Recognition of a Nocardioides Mrr-like protein by a helical minibinder

A leucine ringed by acidic side chains marked the site addressed on the target, a restriction system protein from Nocardioides containing an Mrr-like N-terminal domain.

Target sequence: MRTSAPASRPPSRVTDQAAFRPHIVRILKAEGSLETEDMLLELEMAMEDDLRERDRQPTPTGEVRWHQSARTARKEMIDAGLMAGGKPGVWELTDAGRATAY

Starting 91-residue minibinder: DMDFAALADDGDYERNFRLAYEYLKDRARREFGFEFSRKLIRVAENRYSELSRLLREYSGAEARRGIFTNRLGRLIQMHDYAVRKHLRRLQ

Computed backbone of the complex, before any changes:
Amino acid sequence: MRTSAPASRPPSRVTDQAAFRPHIVRILKAEGSLETEDMLLELEMAMEDDLRERDRQPTPTGEVRWHQSARTARKEMIDAGLMAGGKPGVWELTDAGRATAY
Amino acid sequence: DMDFAALADDGDYERNFRLAYEYLKDRARREFGFEFSRKLIRVAENRYSELSRLLREYSGAEARRGIFTNRLGRLIQMHDYAVRKHLRRLQ
Repeated sequence: MRTSAPASRPPSRVTDQAAFRPHIVRILKAEGSLETEDMLLELEMAMEDDLRERDRQPTPTGEVRWHQSARTARKEMIDAGLMAGGKPGVWELTDAGRATAY
Repeated sequence: DMDFAALADDGDYERNFRLAYEYLKDRARREFGFEFSRKLIRVAENRYSELSRLLREYSGAEARRGIFTNRLGRLIQMHDYAVRKHLRRLQ
């Protein structure tokens, strides 16, 4: 009797890139600036209890999905004037970013 | 000192990952006075679980070796950064 198409399961939850912003601000206030490798290590430790299974899965290119989410958060913060965008691979807040309360 | 490259040679990657972790933890304490935080321990445990899952997904020897060496490299990077940060804060 059951010939229906497979029921669509709700997608596994992915941490929205906006959840990274408070951590990025806090970490960079404490550290000044960080290269991407060190920033991702800081975020991993800060968010380990918040990241979900799908966040930890590789993308087709092999990069961990939450790494892409963190880079998206960086781009959004640069576009919003909260992070400096002039040094590739370096994460640094602007004065506006330092004024942000999280 | 542990020969991390040699850990990829015998194929017992889950055991070898644990051996590397314990060595790094002991070295951090002995040589740098750094006890792993609860957060760092949890991250390492989760990296072990990820390794175990990936090894069940891939059966080819070359793929499994690459998975192991990649994950071990990340564990070492995390340890080295945590130690550098600890030493920086003592200054």

All structures and effects were derived from computation, not from experiment.

The leucine, target L41, lay against M78 and Y81 of binder helix 4. Further along that helix, R84, K85 and R88 formed salt bridges with target D38, E42 and E31, respectively. Binder helix 3 faced target E44, M45, E48 and D49.

1. L40R left predicted binding essentially unchanged. The leucine, in helix 3, had no steady target contact, and the arginine only grazed target M45. Binder M78 and K85 lost their packing on target E44 and E42 at no evident cost. The starting design remained the current lead.

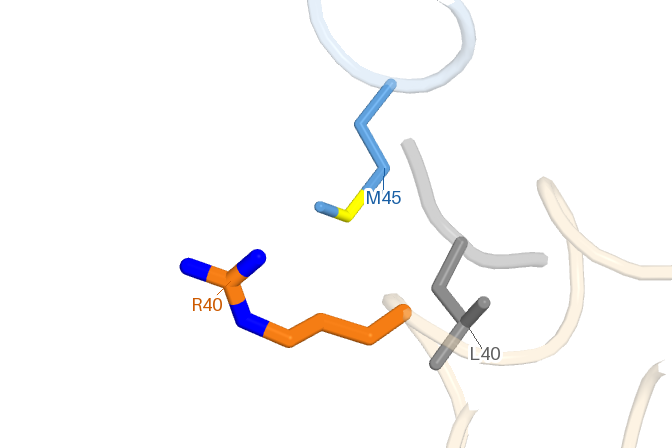
L40R beside target M45, with the old side chain gray, the new one orange and the target blue. These views use one predicted model apiece and draw its polar contacts as dashes; only those that persist from model to model count as bonds in the text.

2. F32Y improved predicted binding and became the current lead. Neither ring, in helix 2, steadily touched the target, but the pose shifted. Binder R42 switched its salt bridge from target D49 to E48, binder R38 also paired with E48, and binder L40 settled against target M45, while binder V43 and N46 lost contacts with E48. The added hydroxyl presumably acted indirectly.

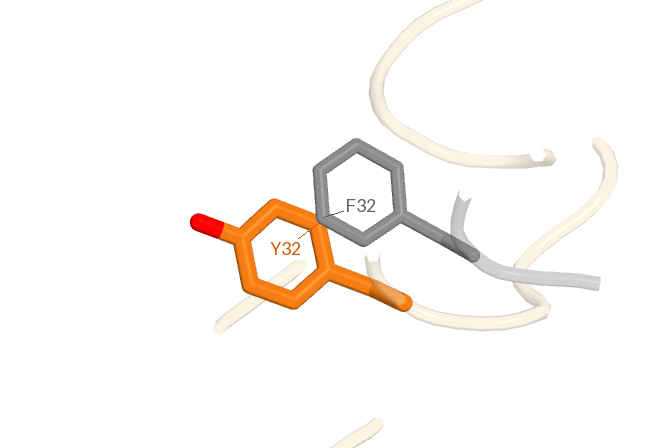
F32Y, with no target residue near enough to be drawn.

3. R47K/E50I/Y81N was predicted to bind far more weakly. In the current lead, R47 paired with target E44, E50 rested on target P58, and Y81 covered target L34, D38, L41 and E42, hydrogen-bonding to the last. The variant could not be placed reliably. Loss of the broad aromatic ring was a plausible cause, but the three effects were inseparable.

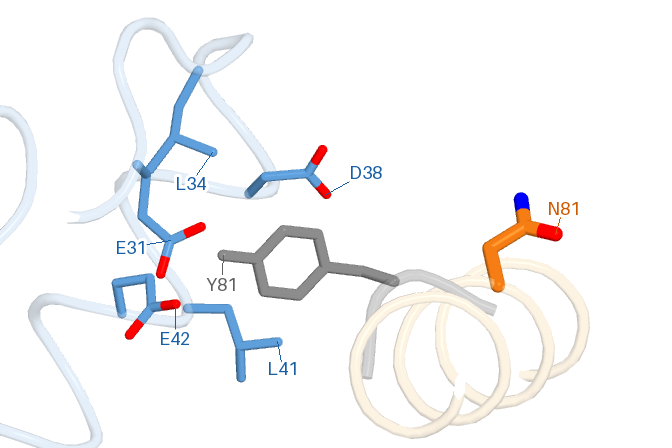
Y81N, overlaid on the earlier pose, with target L34, D38, L41 and E42.

4. K39G/V43T/R88S greatly reduced predicted binding and left no dependable pose. K39 had contacted target M45 and E48, V43 had lain against target L41 and E44, and R88 had paired with target E31. Removing two positive charges, making a nonpolar contact polar and putting flexible glycine in helix 3 might each have contributed.

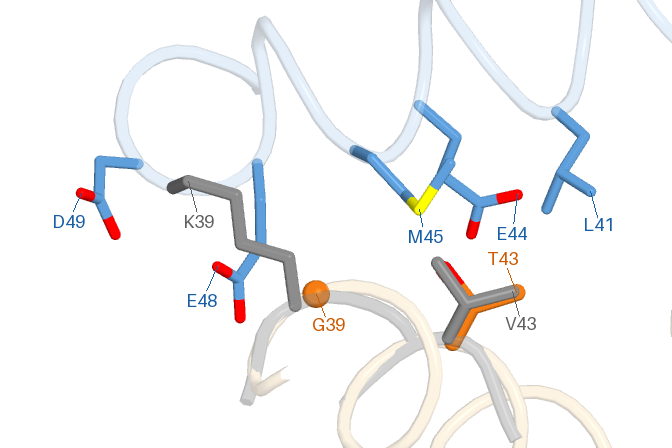
V43T and K39G, overlaid on the earlier pose, with target L41, E44, M45 and E48.

5. With R84P, predicted binding fell sharply. Arginine had formed a salt bridge with target D38, whereas the variant had no well-defined position on the target. Proline both removed the charge and eliminated a backbone hydrogen-bond donor in helix 4, so distortion of the helix may have mattered as much as the missing pair.

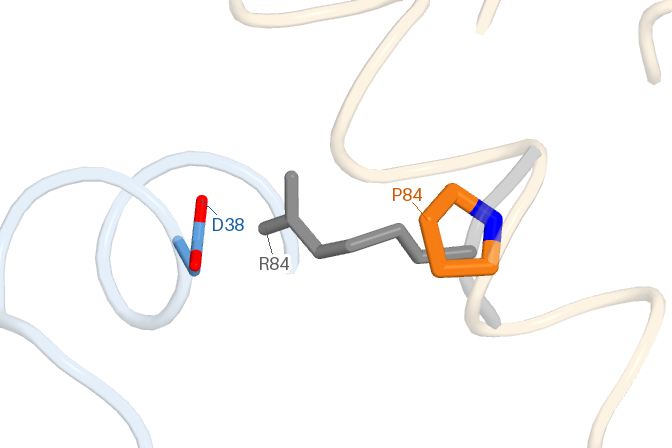
R84P, overlaid on the earlier pose, with target D38.

6. The R88F variant was predicted to bind more weakly. The salt bridge to target E31 disappeared, and phenylalanine found no steady partner. Elsewhere, binder R38 lost target E48 and binder Y81 lost target L34, while binder N46 and E50 met target R56. The cost may have come partly from this wider rearrangement.

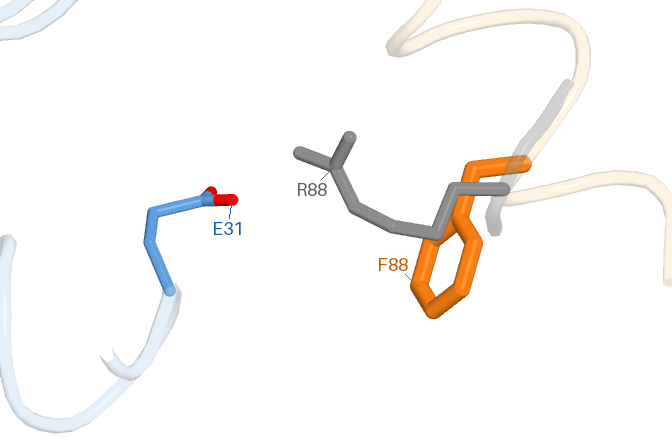
R88F near target E31.

7. Y81K greatly reduced predicted binding. Tyrosine had spanned target L34, D38, L41 and E42, but lysine gave no credible complex. Although a positive charge might seem suited to these acidic surroundings, a flexible chain apparently could not replace a flat ring and its hydrogen-bonding hydroxyl.

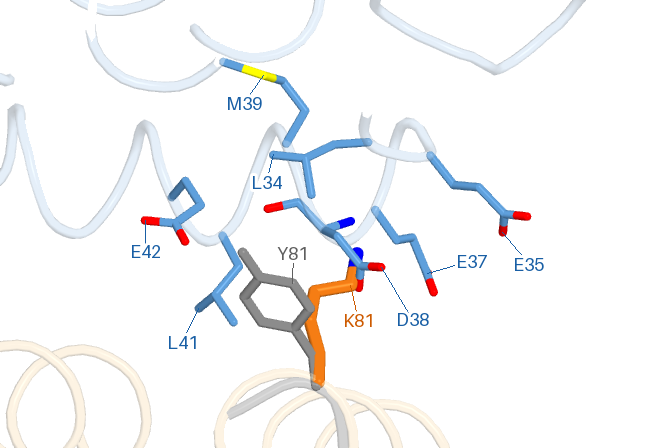
Y81K, overlaid on the earlier pose, with target L34, D38, L41 and E42.

8. E50D made no appreciable difference to predicted binding and was not kept. Glutamate had reached from helix 3 to target P58, while the shorter aspartate merely brushed target R56. That particular contact with the proline seemed to contribute little.

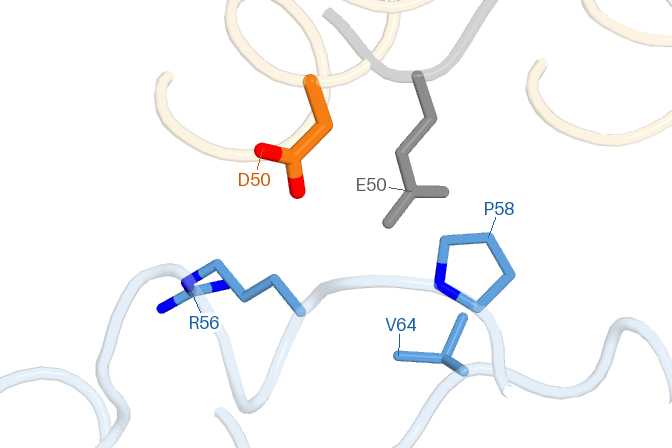
E50D with target R56, P58 and V64.

9. R88L left predicted binding about the same, and the current lead stood. Like phenylalanine, leucine gave up the salt bridge to target E31 and made no steady contact. Here, however, binder R53 gained a salt bridge with target E53 and a hydrogen bond to the backbone of target R56. The lost pair was therefore probably either minor or compensated.

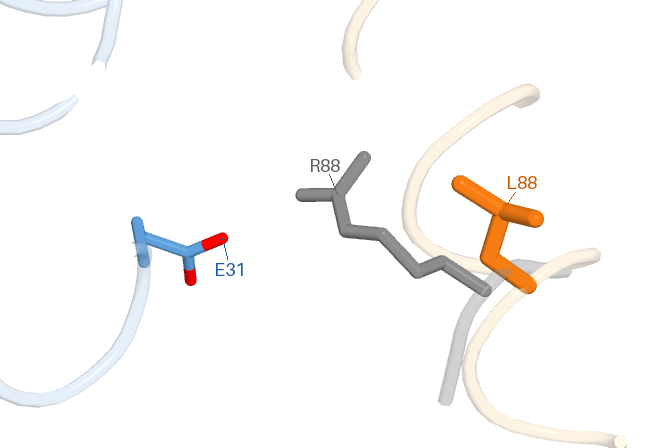
R88L near target E31.

10. Y81D was predicted to bind much more weakly. No reliable pose remained once the ring covering target L34 and L41 was gone, and aspartate would have put negative charge near target D38 and E42. Since lysine had also been very costly, the likeliest shared cause was loss of the tyrosine itself.

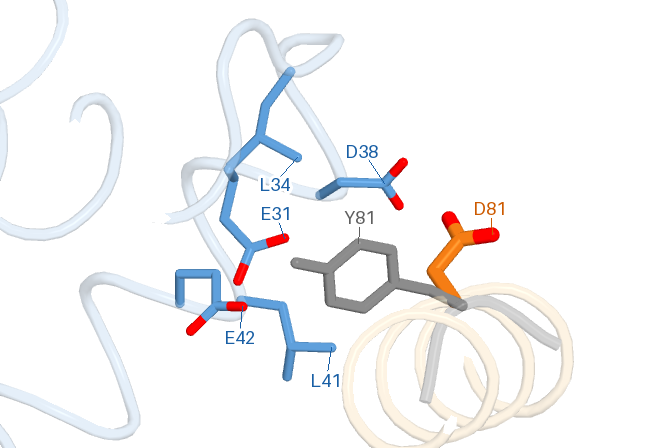
Y81D, overlaid on the earlier pose, with target L34, D38, L41 and E42.

11. Q77H was predicted to bind more tightly and joined F32Y in the current lead. Glutamine, in helix 4, had touched only target E37. Histidine kept that contact, reached target L41 and hydrogen-bonded to target D38, suggesting that a compact polar ring suited this mixed surface. Binder N70 and R74 also engaged the target loop at T61 and G62.

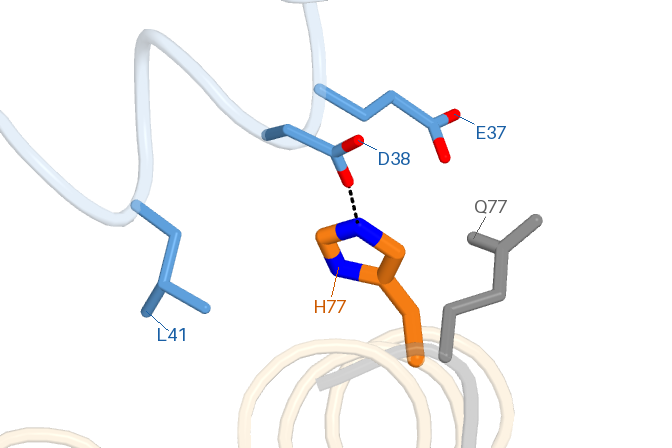
Q77H with target E37, D38 and L41.

12. For R84M/K85A/R88A, predicted binding was greatly reduced. These helix 4 residues had formed salt bridges with target D38, E42 and E31, and without them the binder could not be docked convincingly. R88 alone had been replaceable by leucine in an earlier lead, which pointed toward R84, K85 or the cluster's combined charge.

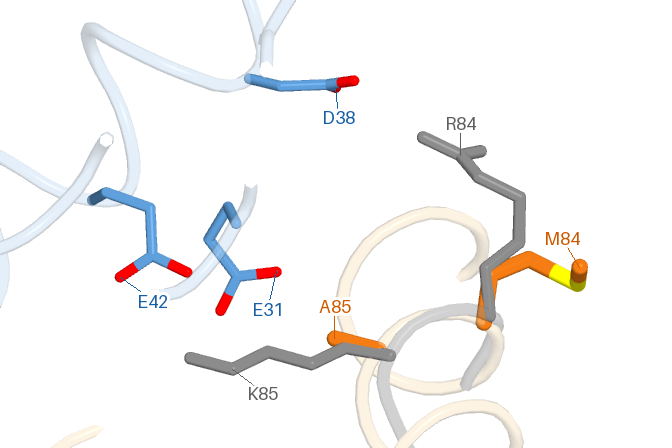
K85A and R84M, overlaid on the earlier pose, with target E31, D38 and E42.

13. N70L left predicted binding effectively unchanged and was not adopted. Asparagine, in helix 4, had lain against target T61 and hydrogen-bonded to its backbone. Leucine preserved only the packing, so the hydrogen bond appeared dispensable.

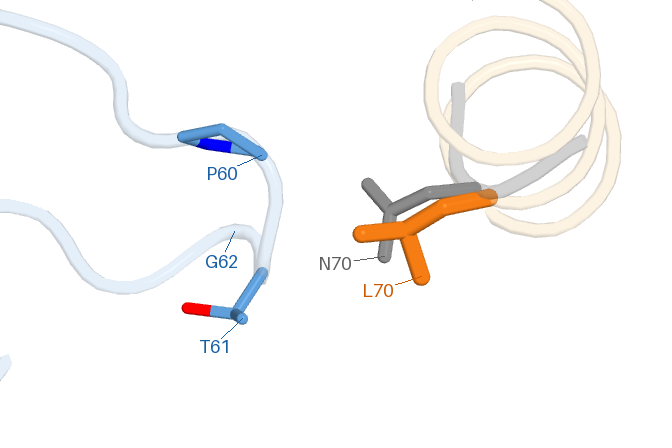
N70L with target P60, T61 and G62.

14. R42E/R47E/R88M reduced predicted binding severely. Binder R42 had rested on target E48, and binder R47 had paired with target E44. The new glutamates faced like charges, target E48 and D49 for the first and E44 for the second, while methionine lost the link to target E31. Binder K39 gained a salt bridge with target D49, but contacts with target P60 and T61 vanished. Repulsion along helix 3 was the likely explanation, though neither reversal was tested alone.

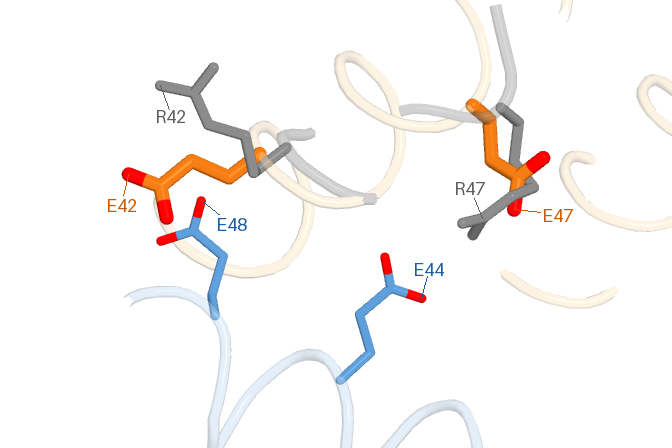
R42E and R47E with target E44 and E48.

15. L19R/L40E/N70L improved predicted binding, and all three mutations entered the current lead. Position 19, in helix 2, had no steady target contact before or after, and E40 only skimmed target M45, where leucine had packed. L70 lost the backbone hydrogen bond but lay against both target T61 and G62, and binder N46 gained a hydrogen bond to target E48. Because N70L alone had been neutral, the gain presumably involved at least one of the other mutations, but the contacts did not reveal which.

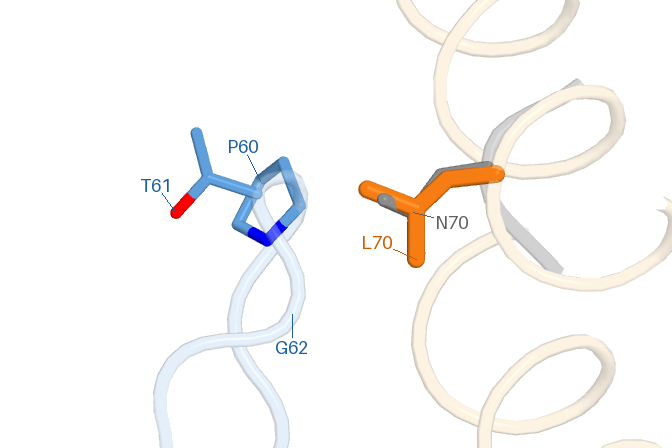
N70L beside target P60, T61 and G62.

16. L54I was predicted to bind more weakly and was set aside. From helix 3, leucine had stretched across target P58, T59 and P60, whereas isoleucine reached only P58. Binder N46 also lost its hydrogen bonds to target E44 and E48, and binder E50 left P58. Branching closer to the backbone probably fitted this loop less well.

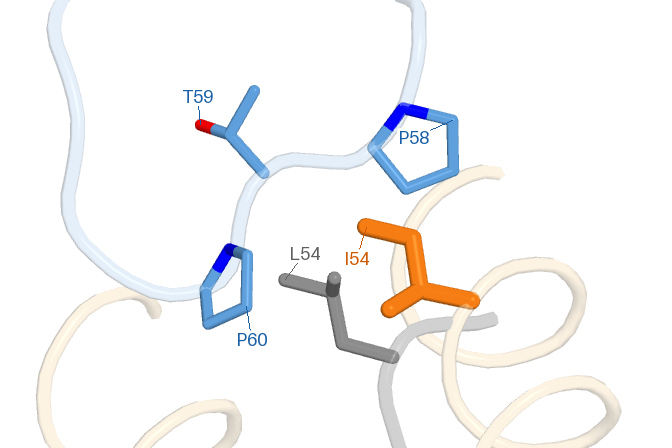
L54I with target P58, T59 and P60.

The best design overall was variant 15, which carried L19R/F32Y/L40E/N70L/Q77H and was predicted to bind far more tightly than the start, in a confidently modelled complex.

Final sequence: DMDFAALADDGDYERNFRRAYEYLKDRARREYGFEFSRKEIRVAENRYSELSRLLREYSGAEARRGIFTLRLGRLIHMHDYAVRKHLRRLQ

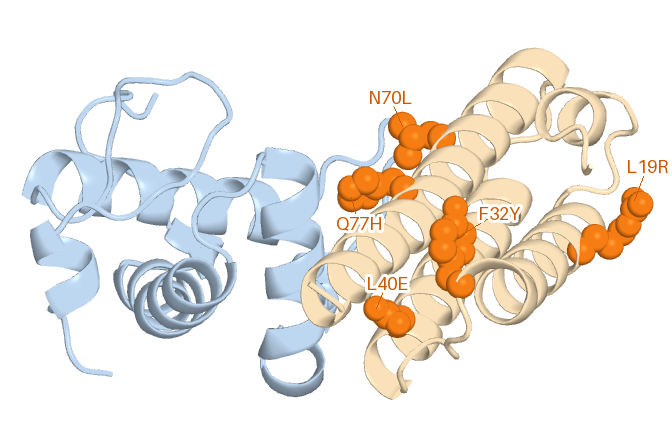
The final complex, with the target pale blue, the binder pale orange and side chains that differ from the start as orange spheres.

The predictions favored a binder that covered target L41 with side chains able both to pack and to hydrogen-bond with the surrounding acids: tyrosine at 81 and histidine at 77, accompanied by nonpolar V43 and M78. Around this center they favored positive charge, with binder R42 and R47 facing target E48 and E44, and binder R84 and K85 facing target D38, E42 and E31, although that evidence came mostly from combined mutations. Against the target loop from P58 to P60, leucine was preferred to isoleucine at binder position 54. Away from the interface, tyrosine was preferred to phenylalanine at 32. Binder positions 40, 50 and 70 tolerated change, and 88 accepted leucine but not phenylalanine. The changes to avoid were replacing Y81 with a charged residue, putting proline at 84, stripping the basic cluster from helix 4 and setting acids against target E44 and E48.